# Designing a minibinder for the ribonuclease P protein

A surface rich in lysine and arginine poses a chemical problem. Its charges invite acidic partners, but exposed salt bridges compete with water, and the nonpolar side chains between them need partners of their own. Here the target is the protein component of ribonuclease P from the bacterial candidate phyla, and the binder is a 64-residue miniprotein. All structures are computed rather than measured, and every statement about binding is a prediction drawn from the modeled interface.

Target sequence: MLAAQNRLSKKTDFDAVLRGRARFTSKALYMKARPNKREVSRIGIMISKKVAKSAVTRNRIRRIIREEIGERIGDTRRECDMVFVGLPGLEKLSATEIRETTAKLIKEARVLC

Starting binder: PEDEEMSEEELDRMADLFHTFHAYYLRQRRKREKSREELLAEMIRYFEENGFEASFARALFSLL

In silico complex, binder last:
């Protein structure tokens, strides 16, 4: 899940996903999703600096989340744009717990994706 | 307008603003002195004062 084509980056695209009604929450990770009309799903991740002051640490968390999404992106029935929001409390989770929570959110998103 | 890209630093700053407002929102909800509409207006002002468009505040308010 690390390819550039799977990254959500445009301001208007973030706005469109975040305006969507479908929201999912597991522990300190929130997710919104919206079906897209593209050939691939796209992922945006935002992590509060209160989770980790160091951008290096936040990037490690982003990589864990992206890797788990990559393991599961082929399981959806529709291509979706997805935005994950990491808030304080996330720093208390192990890498395994972050992966589990991400997997749970992807599974729950199947009601839409 | 232009379809600008958002950097990871900007996104993380927005998540930070959202978290801060979420805490404030919970306190205001307990006081029951402000309507949901009033709180949304405050969130919009807060985001705009910190360089983010009102649309992002409206979008993230839906998580509250």
């Amino acid at each position: 899940m690390l390819a550039a084509q799977n990254r959500l980056s445009k301001k208007t695209d973030f706005d469109a996903v975040l305006r969507g009604r479908a929201r999912f929450t597991s522990k300190a990770l929130y997710m919104k999703a919206r079906p897209n009309k593209r050939e691939v799903s796209r992922i945006g991740i935002m992590i509060s600096k209160k989770v980790a002051k160091s951008a290096v640490t936040r990037n490690r968390i982003r990589r864990i989340i992206r890797e788990e999404i990559g393991e599961r992106i082929g399981d959806t029935r529709r291509e979706c744009d997805m935005v994950f929001v990491g808030l304080p409390g996330l720093e208390k989770l192990s890498a395994t717990e972050i992966r589990e929570t991400t997997a749970k959110l992807i599974k729950e998103a199947r009601v839409l994706c | 307008p232009e379809d600008e890209e958002m950097s990871e630093e900007e996104l993380d700053r927005m998540a930070d603003l959202f978290h801060t407002f979420h805490a404030y929102y919970l306190r205001q909800r307990r006081k029951r002195e402000k309507s949901r509409e009033e709180l949304l207006a405050e969130m919009i002002r807060y985001f705009e004062e910190n360089g983010f468009e009102a649309s992002f505040a409206r979008a993230l308010f839906s998580l509250l």

The binder's N-terminal loop runs alongside target S9 to K11. Its helix 1 crosses target M46 to K50 and presents acidic groups to R58 and R62, while its helix 3 lies against target F14, D15, L18, Y30 and K32. Each variant is compared with the baseline, the best design so far. Mutations always refer to the binder.

## E4→R

The predicted binding verdict for E4→R is steady. In the binder's N-terminal loop, E4 forms a salt bridge and a backbone hydrogen bond with target K11. Arginine gives up the salt bridge but keeps the backbone bond and rests against the lysine. Tolerance of a charge reversal suggests that this ion pair contributes little. The baseline keeps E4.

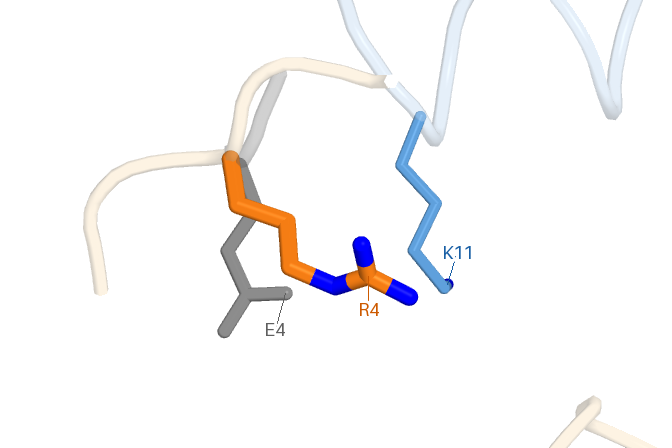
E4→R beside target K11, with the old side chain gray, the new one orange and the target blue, as in all the close-ups. These views use one predicted model apiece and draw its polar contacts as dashes; the text goes by what most predictions agree on, which may be fewer bonds.

## L11→A, F56→Y and L63→Y

The interaction made by the L11→A, F56→Y, L63→Y variant is predicted to lose strength against the baseline. Binder L11 in helix 1 and F56 in helix 3 both touch target F14, and neither replacement does. Y56 instead hydrogen-bonds to the backbone of target K11. Y63 keeps leucine's side-chain contacts but loses its backbone bond to target R23. Uncovering F14 is a plausible cost, although the three effects cannot be separated. None is retained.

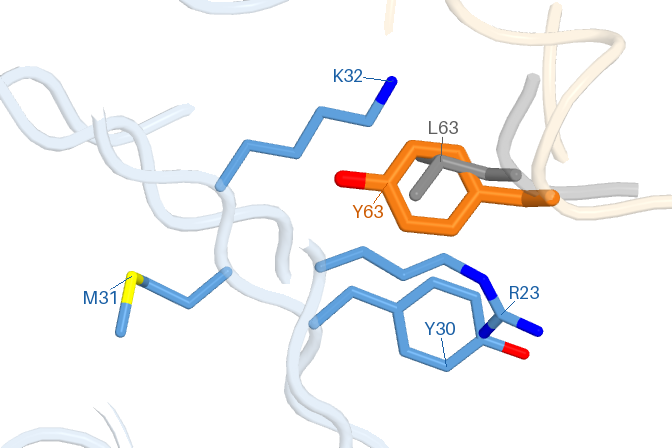
L63→Y among target R23, Y30, M31 and K32.

## E2→N, M6→F and D12→E

Three changes are made to the binder: E2→N, M6→F and D12→E. The predicted outcome for binding is an improvement. Position 2 has no lasting target contact before or after. Loop residue F6 keeps methionine's backbone bond to target S9 and its contacts with K11 and F14, now through a rigid ring that may fit the aromatic neighbor better.

In helix 1, the longer E12 preserves salt bridges to target R58 and R62 but gives up aspartate's contacts with I47 and K49. Elsewhere, binder E10 pairs with target K11 and binder F18 reaches target Y30, while binder E9 loses its salt bridges. No single mutation can take the credit, and all three enter the baseline.

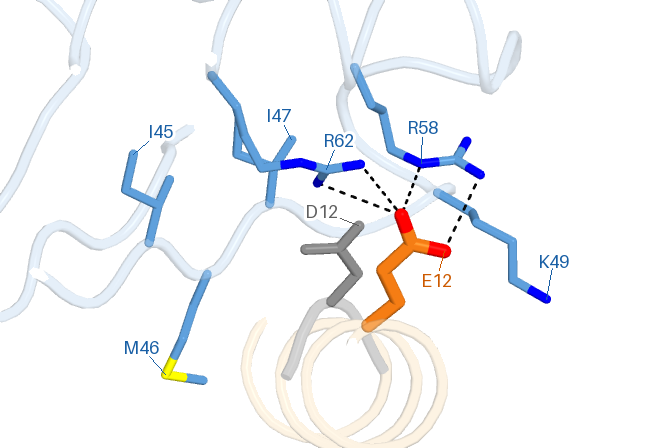
D12→E with target I45, M46, I47, K49, R58 and R62.

## E5→P

Comparing E5→P with the baseline for predicted binding gives a tie. Loop residue E5 hydrogen-bonds to target S9 and lies against S9 and K10. Proline retains only the nonbonded contact with S9, so the other interactions appear dispensable, or are perhaps offset by a stiffer loop. E5 stays.

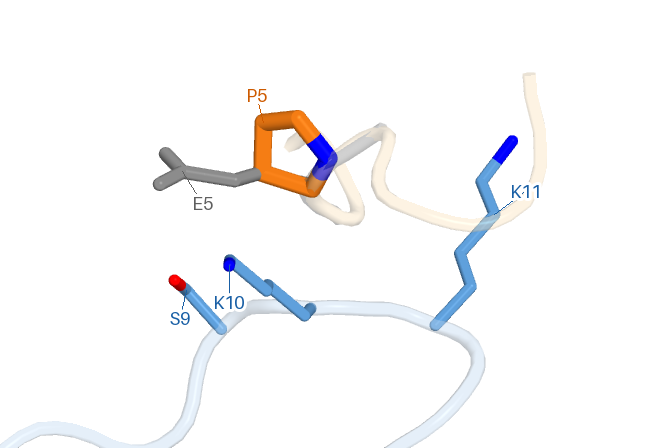
E5→P beside target S9, K10 and K11.

## F6→R, F18→V and S62→Y

Bearing F6→R, F18→V and S62→Y, the binder is predicted to bind far less strongly. The model cannot place it reliably, so its new contacts are unknown. In the baseline, F6 meets target F14, F18 in helix 1 meets target Y30 and V85, and S62 in helix 3 hydrogen-bonds to target K32 and the L18 backbone. Removing two rings and enlarging a small polar residue could disturb all three sites. The variant is discarded.

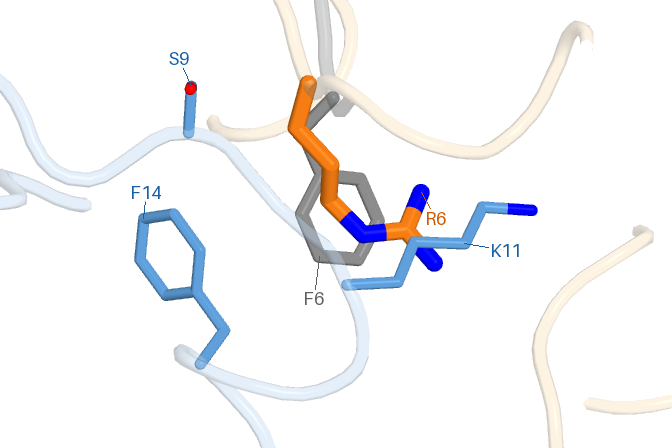
F6→R with target S9, K11 and F14.

## N2→T, E4→Y and F6→D

Against the baseline, N2→T, E4→Y and F6→D together are predicted to be far weaker. No dependable bound arrangement emerges. Position 2 had no stable contact, and position 4 has already tolerated losing its acid. Suspicion therefore falls on D6, which would put a short, charged group beside target F14, although its effect is not isolated. The baseline stands.

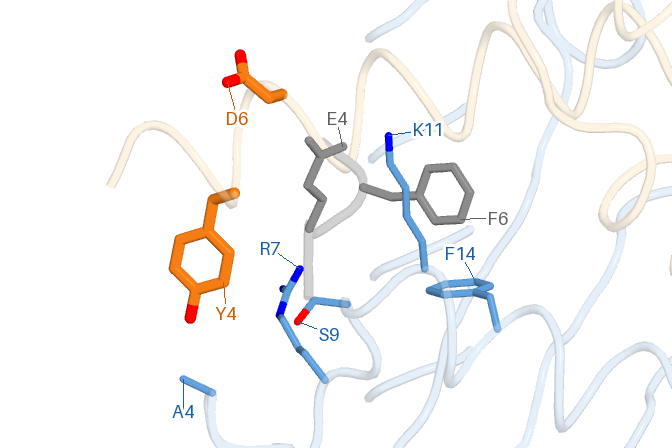
E4→Y and F6→D, laid onto the earlier design's pose, with target A4, R7, S9, K11 and F14.

## E5→L

For E5→L, the predicted binding verdict is steady. Leucine lies against target S9 and K10, as glutamate does, but cannot make the side-chain hydrogen bond to S9. With glutamate, proline and leucine all comparable, this loop position seems to ask little of its side chain. E5 again stays.

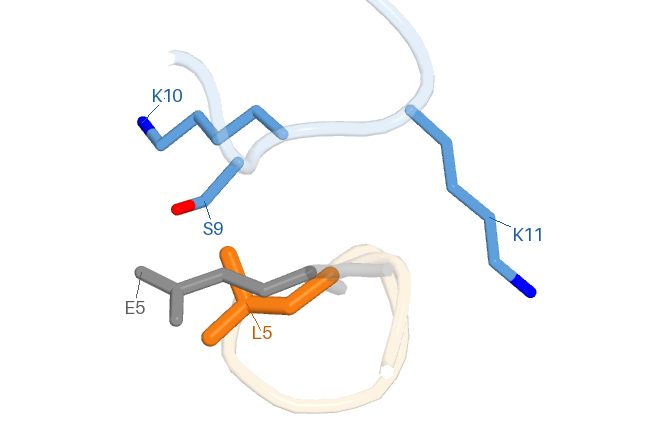
E5→L beside target S9, K10 and K11.

## E4→D, E5→D and L11→D

The interaction made by the E4→D, E5→D, L11→D variant is predicted to lose much of the baseline's strength. Its position on the target is uncertain. The loop mutations shorten acids at two positions that have tolerated other residues. L11→D replaces a hydrophobic contact to target F14 with a carboxylate, which is costly to strip of water and is the likelier culprit. All three are dropped.

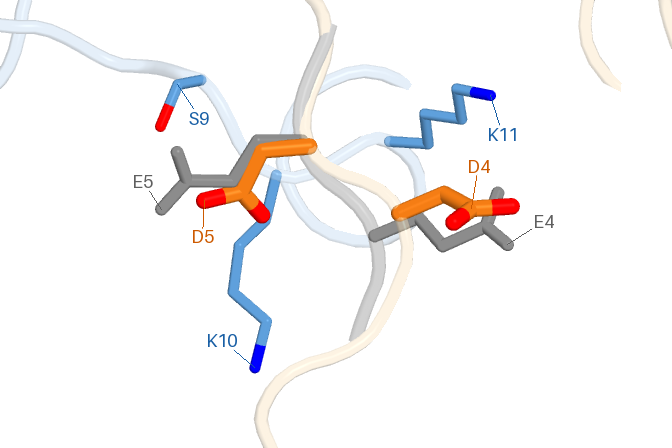
E5→D and E4→D beside target S9, K10 and K11.

## F6→L, E8→L and L60→K

The binder receives F6→L, E8→L and L60→K, and the predicted outcome is a steep decline in binding. The model settles on no convincing complex. The mutations remove the ring beside target F14, the acid in helix 1 that pairs with target R62, and the leucine in helix 3 that touches target L18 and M46. A lysine facing nonpolar residues on a basic protein could be especially unfavorable, but any of the three may contribute. The baseline is unchanged.

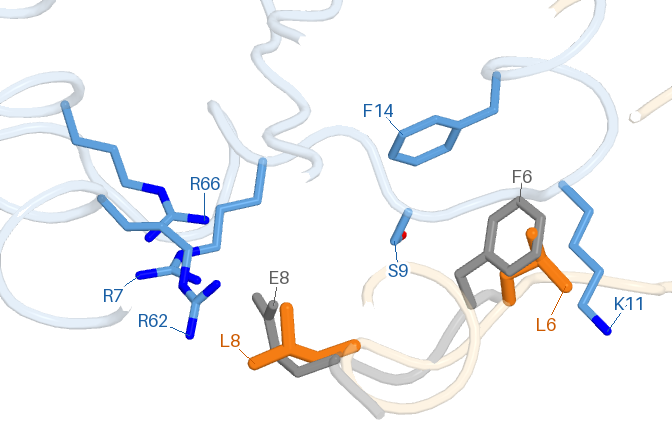
F6→L and E8→L, laid onto the earlier design's pose, with target R7, S9, K11, F14, R62 and R66.

## H22→R

Between H22→R and the baseline, the predicted advantage in binding goes to the variant. In helix 1, H22 simply rests against target Y30. Arginine hydrogen-bonds to Y30 and also contacts target L87. Its long aliphatic stem and polar tip seem to suit a site that offers both a leucine and a tyrosine, despite the target's overall positive charge. R22 joins the baseline.

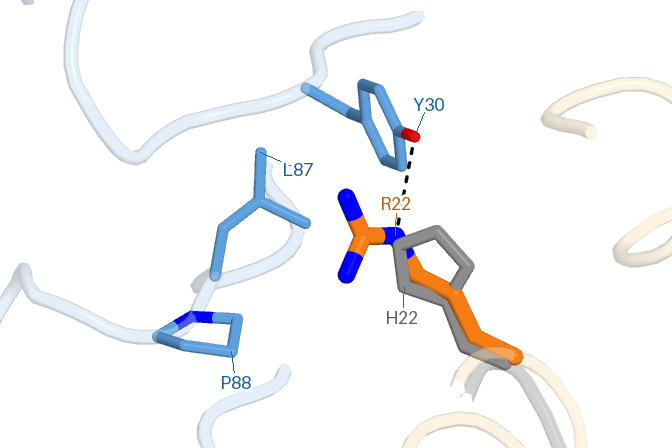
H22→R with target Y30, L87 and P88.

## F6→V, D16→E and A59→Y

Carrying F6→V, D16→E and A59→Y, the binder is expected to bind far less strongly. Its bound position cannot be assigned with confidence. Valine offers less surface to target F14 than the ring does. Lengthening D16 in helix 1 could displace its hydrogen bonds to target S48 and the K49 backbone, and tyrosine may crowd target L18 and R19, where A59 of helix 3 sits. The causes remain entangled, and no mutation is kept.

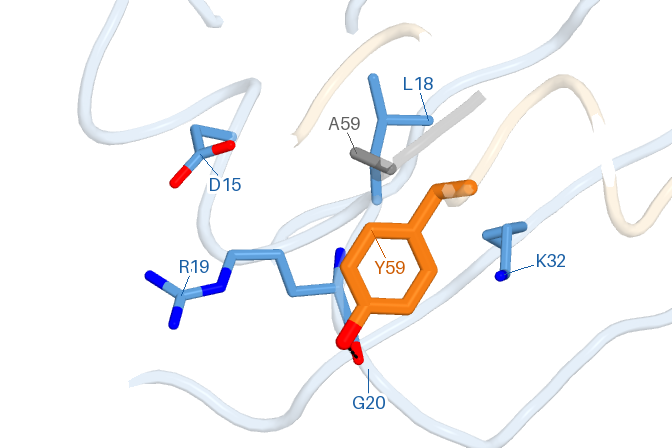
A59→Y with target D15, L18, R19, G20 and K32.

## R22→L

Relative to the baseline, R22→L is predicted to be far weaker. Leucine makes no persistent target contact, so both the hydrogen bond to target Y30 and the contact with L87 disappear. Binder F18 also loses touch with Y30. Hydrophobicity alone evidently does not serve here, and reach and a polar tip probably matter. R22 remains.

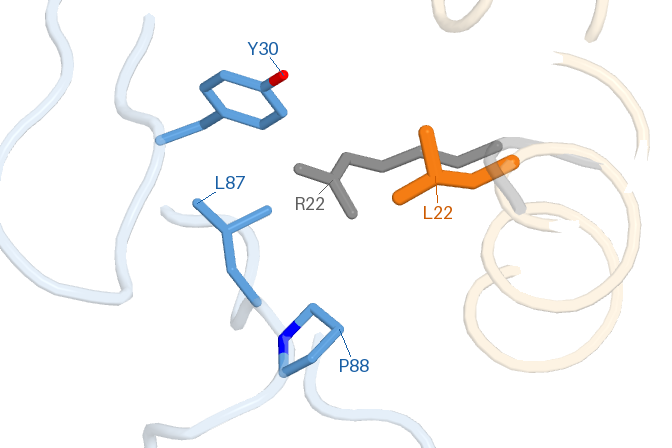
R22→L with target Y30, L87 and P88.

## F18→L

The predicted binding verdict for F18→L is worse. Binder F18 spans target Y30 and V85, whereas leucine only grazes V85. One helical turn away, binder R22 loses its contacts with target Y30 and L87. Together with the previous variant, this suggests that positions 18 and 22 support each other around the tyrosine. F18 is retained.

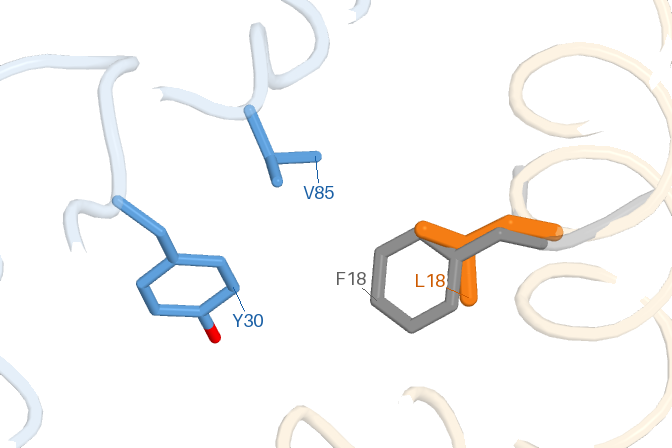
F18→L with target Y30 and V85.

## F6→Y

The interaction made by the F6→Y variant is predicted to lose strength against the baseline. Tyrosine keeps the contacts with target S9, K11 and F14 and adds a hydrogen bond to target D15. However, binder F56 loses contact with target K11, and binder E5 with target K10. The hydroxyl may cost more in desolvation and rearrangement than its bond repays. F6 stays.

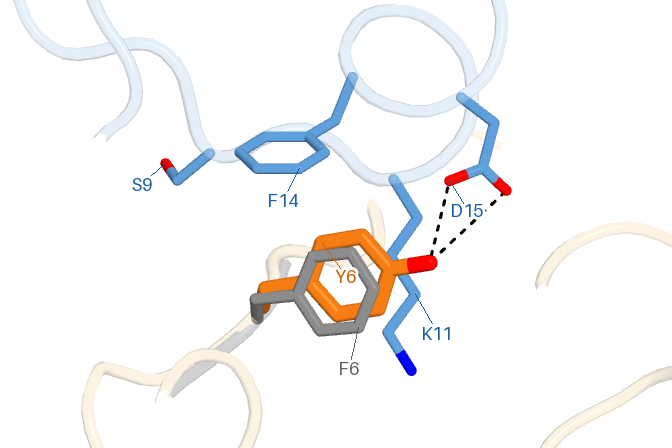
F6→Y with target S9, K11, F14 and D15.

## A59→G

One change is made to helix 3, A59→G, and the predicted outcome is improved binding. Alanine sits against target L18 and R19, while glycine only brushes L18 and K32. Nearby, binder S55 gains a hydrogen bond to target D15 and binder F56 gains contact with target F14, although binder S62 loses its bond to the target L18 backbone. Glycine usually destabilizes helices, but removing the methyl group may let this one seat better. G59 enters the baseline.

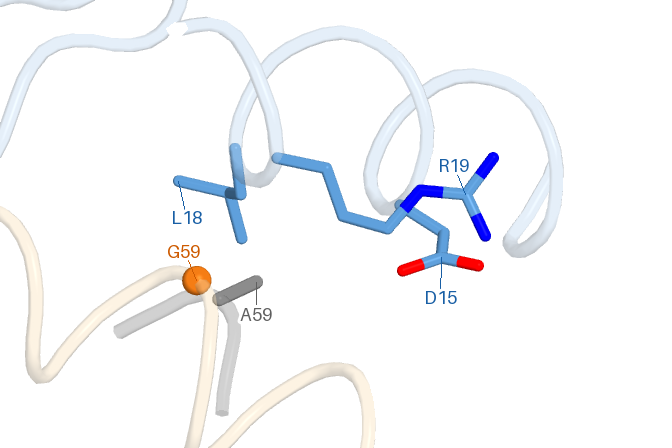
A59→G with target D15, L18 and R19.

## F56→M, L63→I and L64→I

Comparing F56→M, L63→I and L64→I with the baseline gives a large predicted binding advantage to the baseline. M56 keeps the ring's partners, target K11, F14 and D15. I63 retains its neighbors and adds target V85, but loses the backbone bond to target R23. Terminal I64 loses leucine's faint contact with target Y30.

Binder F18 also loses contact with Y30, and binder R22 its hydrogen bond to it. The β-branched isoleucines may disturb this cluster, though the contacts do not fully explain so large a decline. The variant is set aside.

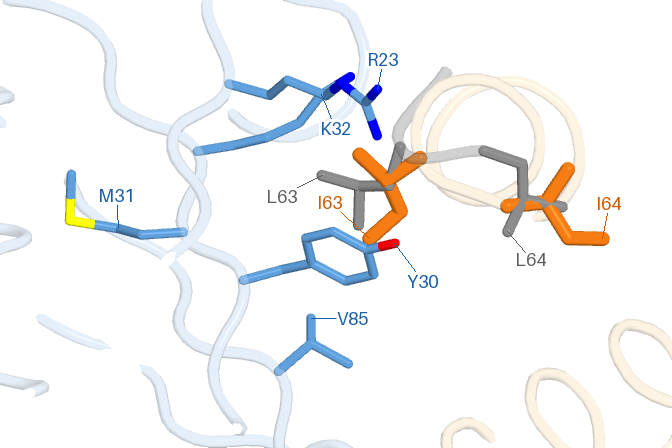
L63→I and L64→I with target R23, Y30, M31, K32 and V85.

## What this target wants from a binder

The best design carries E2→N, M6→F, D12→E, H22→R and A59→G. It is predicted to bind far better than the starting design, with a confidently modeled interface.

Final binder: PNDEEFSEEELERMADLFHTFRAYYLRQRRKREKSREELLAEMIRYFEENGFEASFARGLFSLL

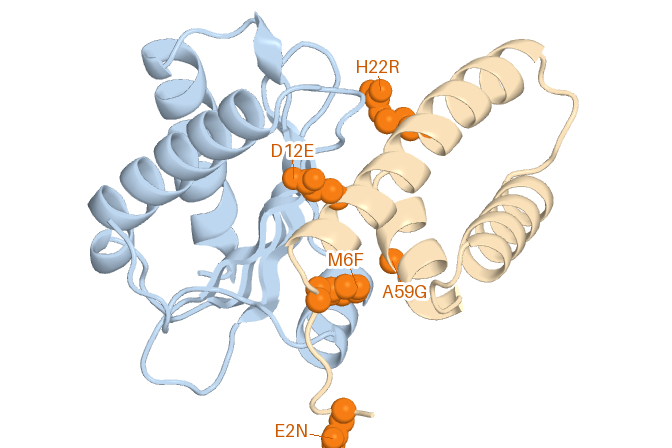
The final complex, with the target pale blue, the binder pale orange and the side chains that differ from the start as orange spheres.

The predictions favor covering two aromatic residues on the target. Around target F14, they favor hydrophobic side chains at binder positions 6, 11 and 56, with phenylalanine preferred to tyrosine at 6. Around target Y30, they favor the ring of binder F18 beside the long, hydrogen-bonding R22. Leucine is a poor substitute for either. At binder position 59, glycine is preferred to alanine.

The best model also keeps binder E8 and E12 against the target's arginines, D16 against target S48 and K49, L60 against target L18 and M46, and L63 bonded through its backbone to target R23. These positions were changed only in combinations, so their individual importance is less certain. Binder positions 4 and 5 tolerate quite different side chains.

The predictions argue against trimming the aromatic contacts and, more tentatively, against charges at binder positions 6, 11 and 60 or bulk at 59. On this basic surface, the modeled gains appear to depend more on fit than on added negative charge.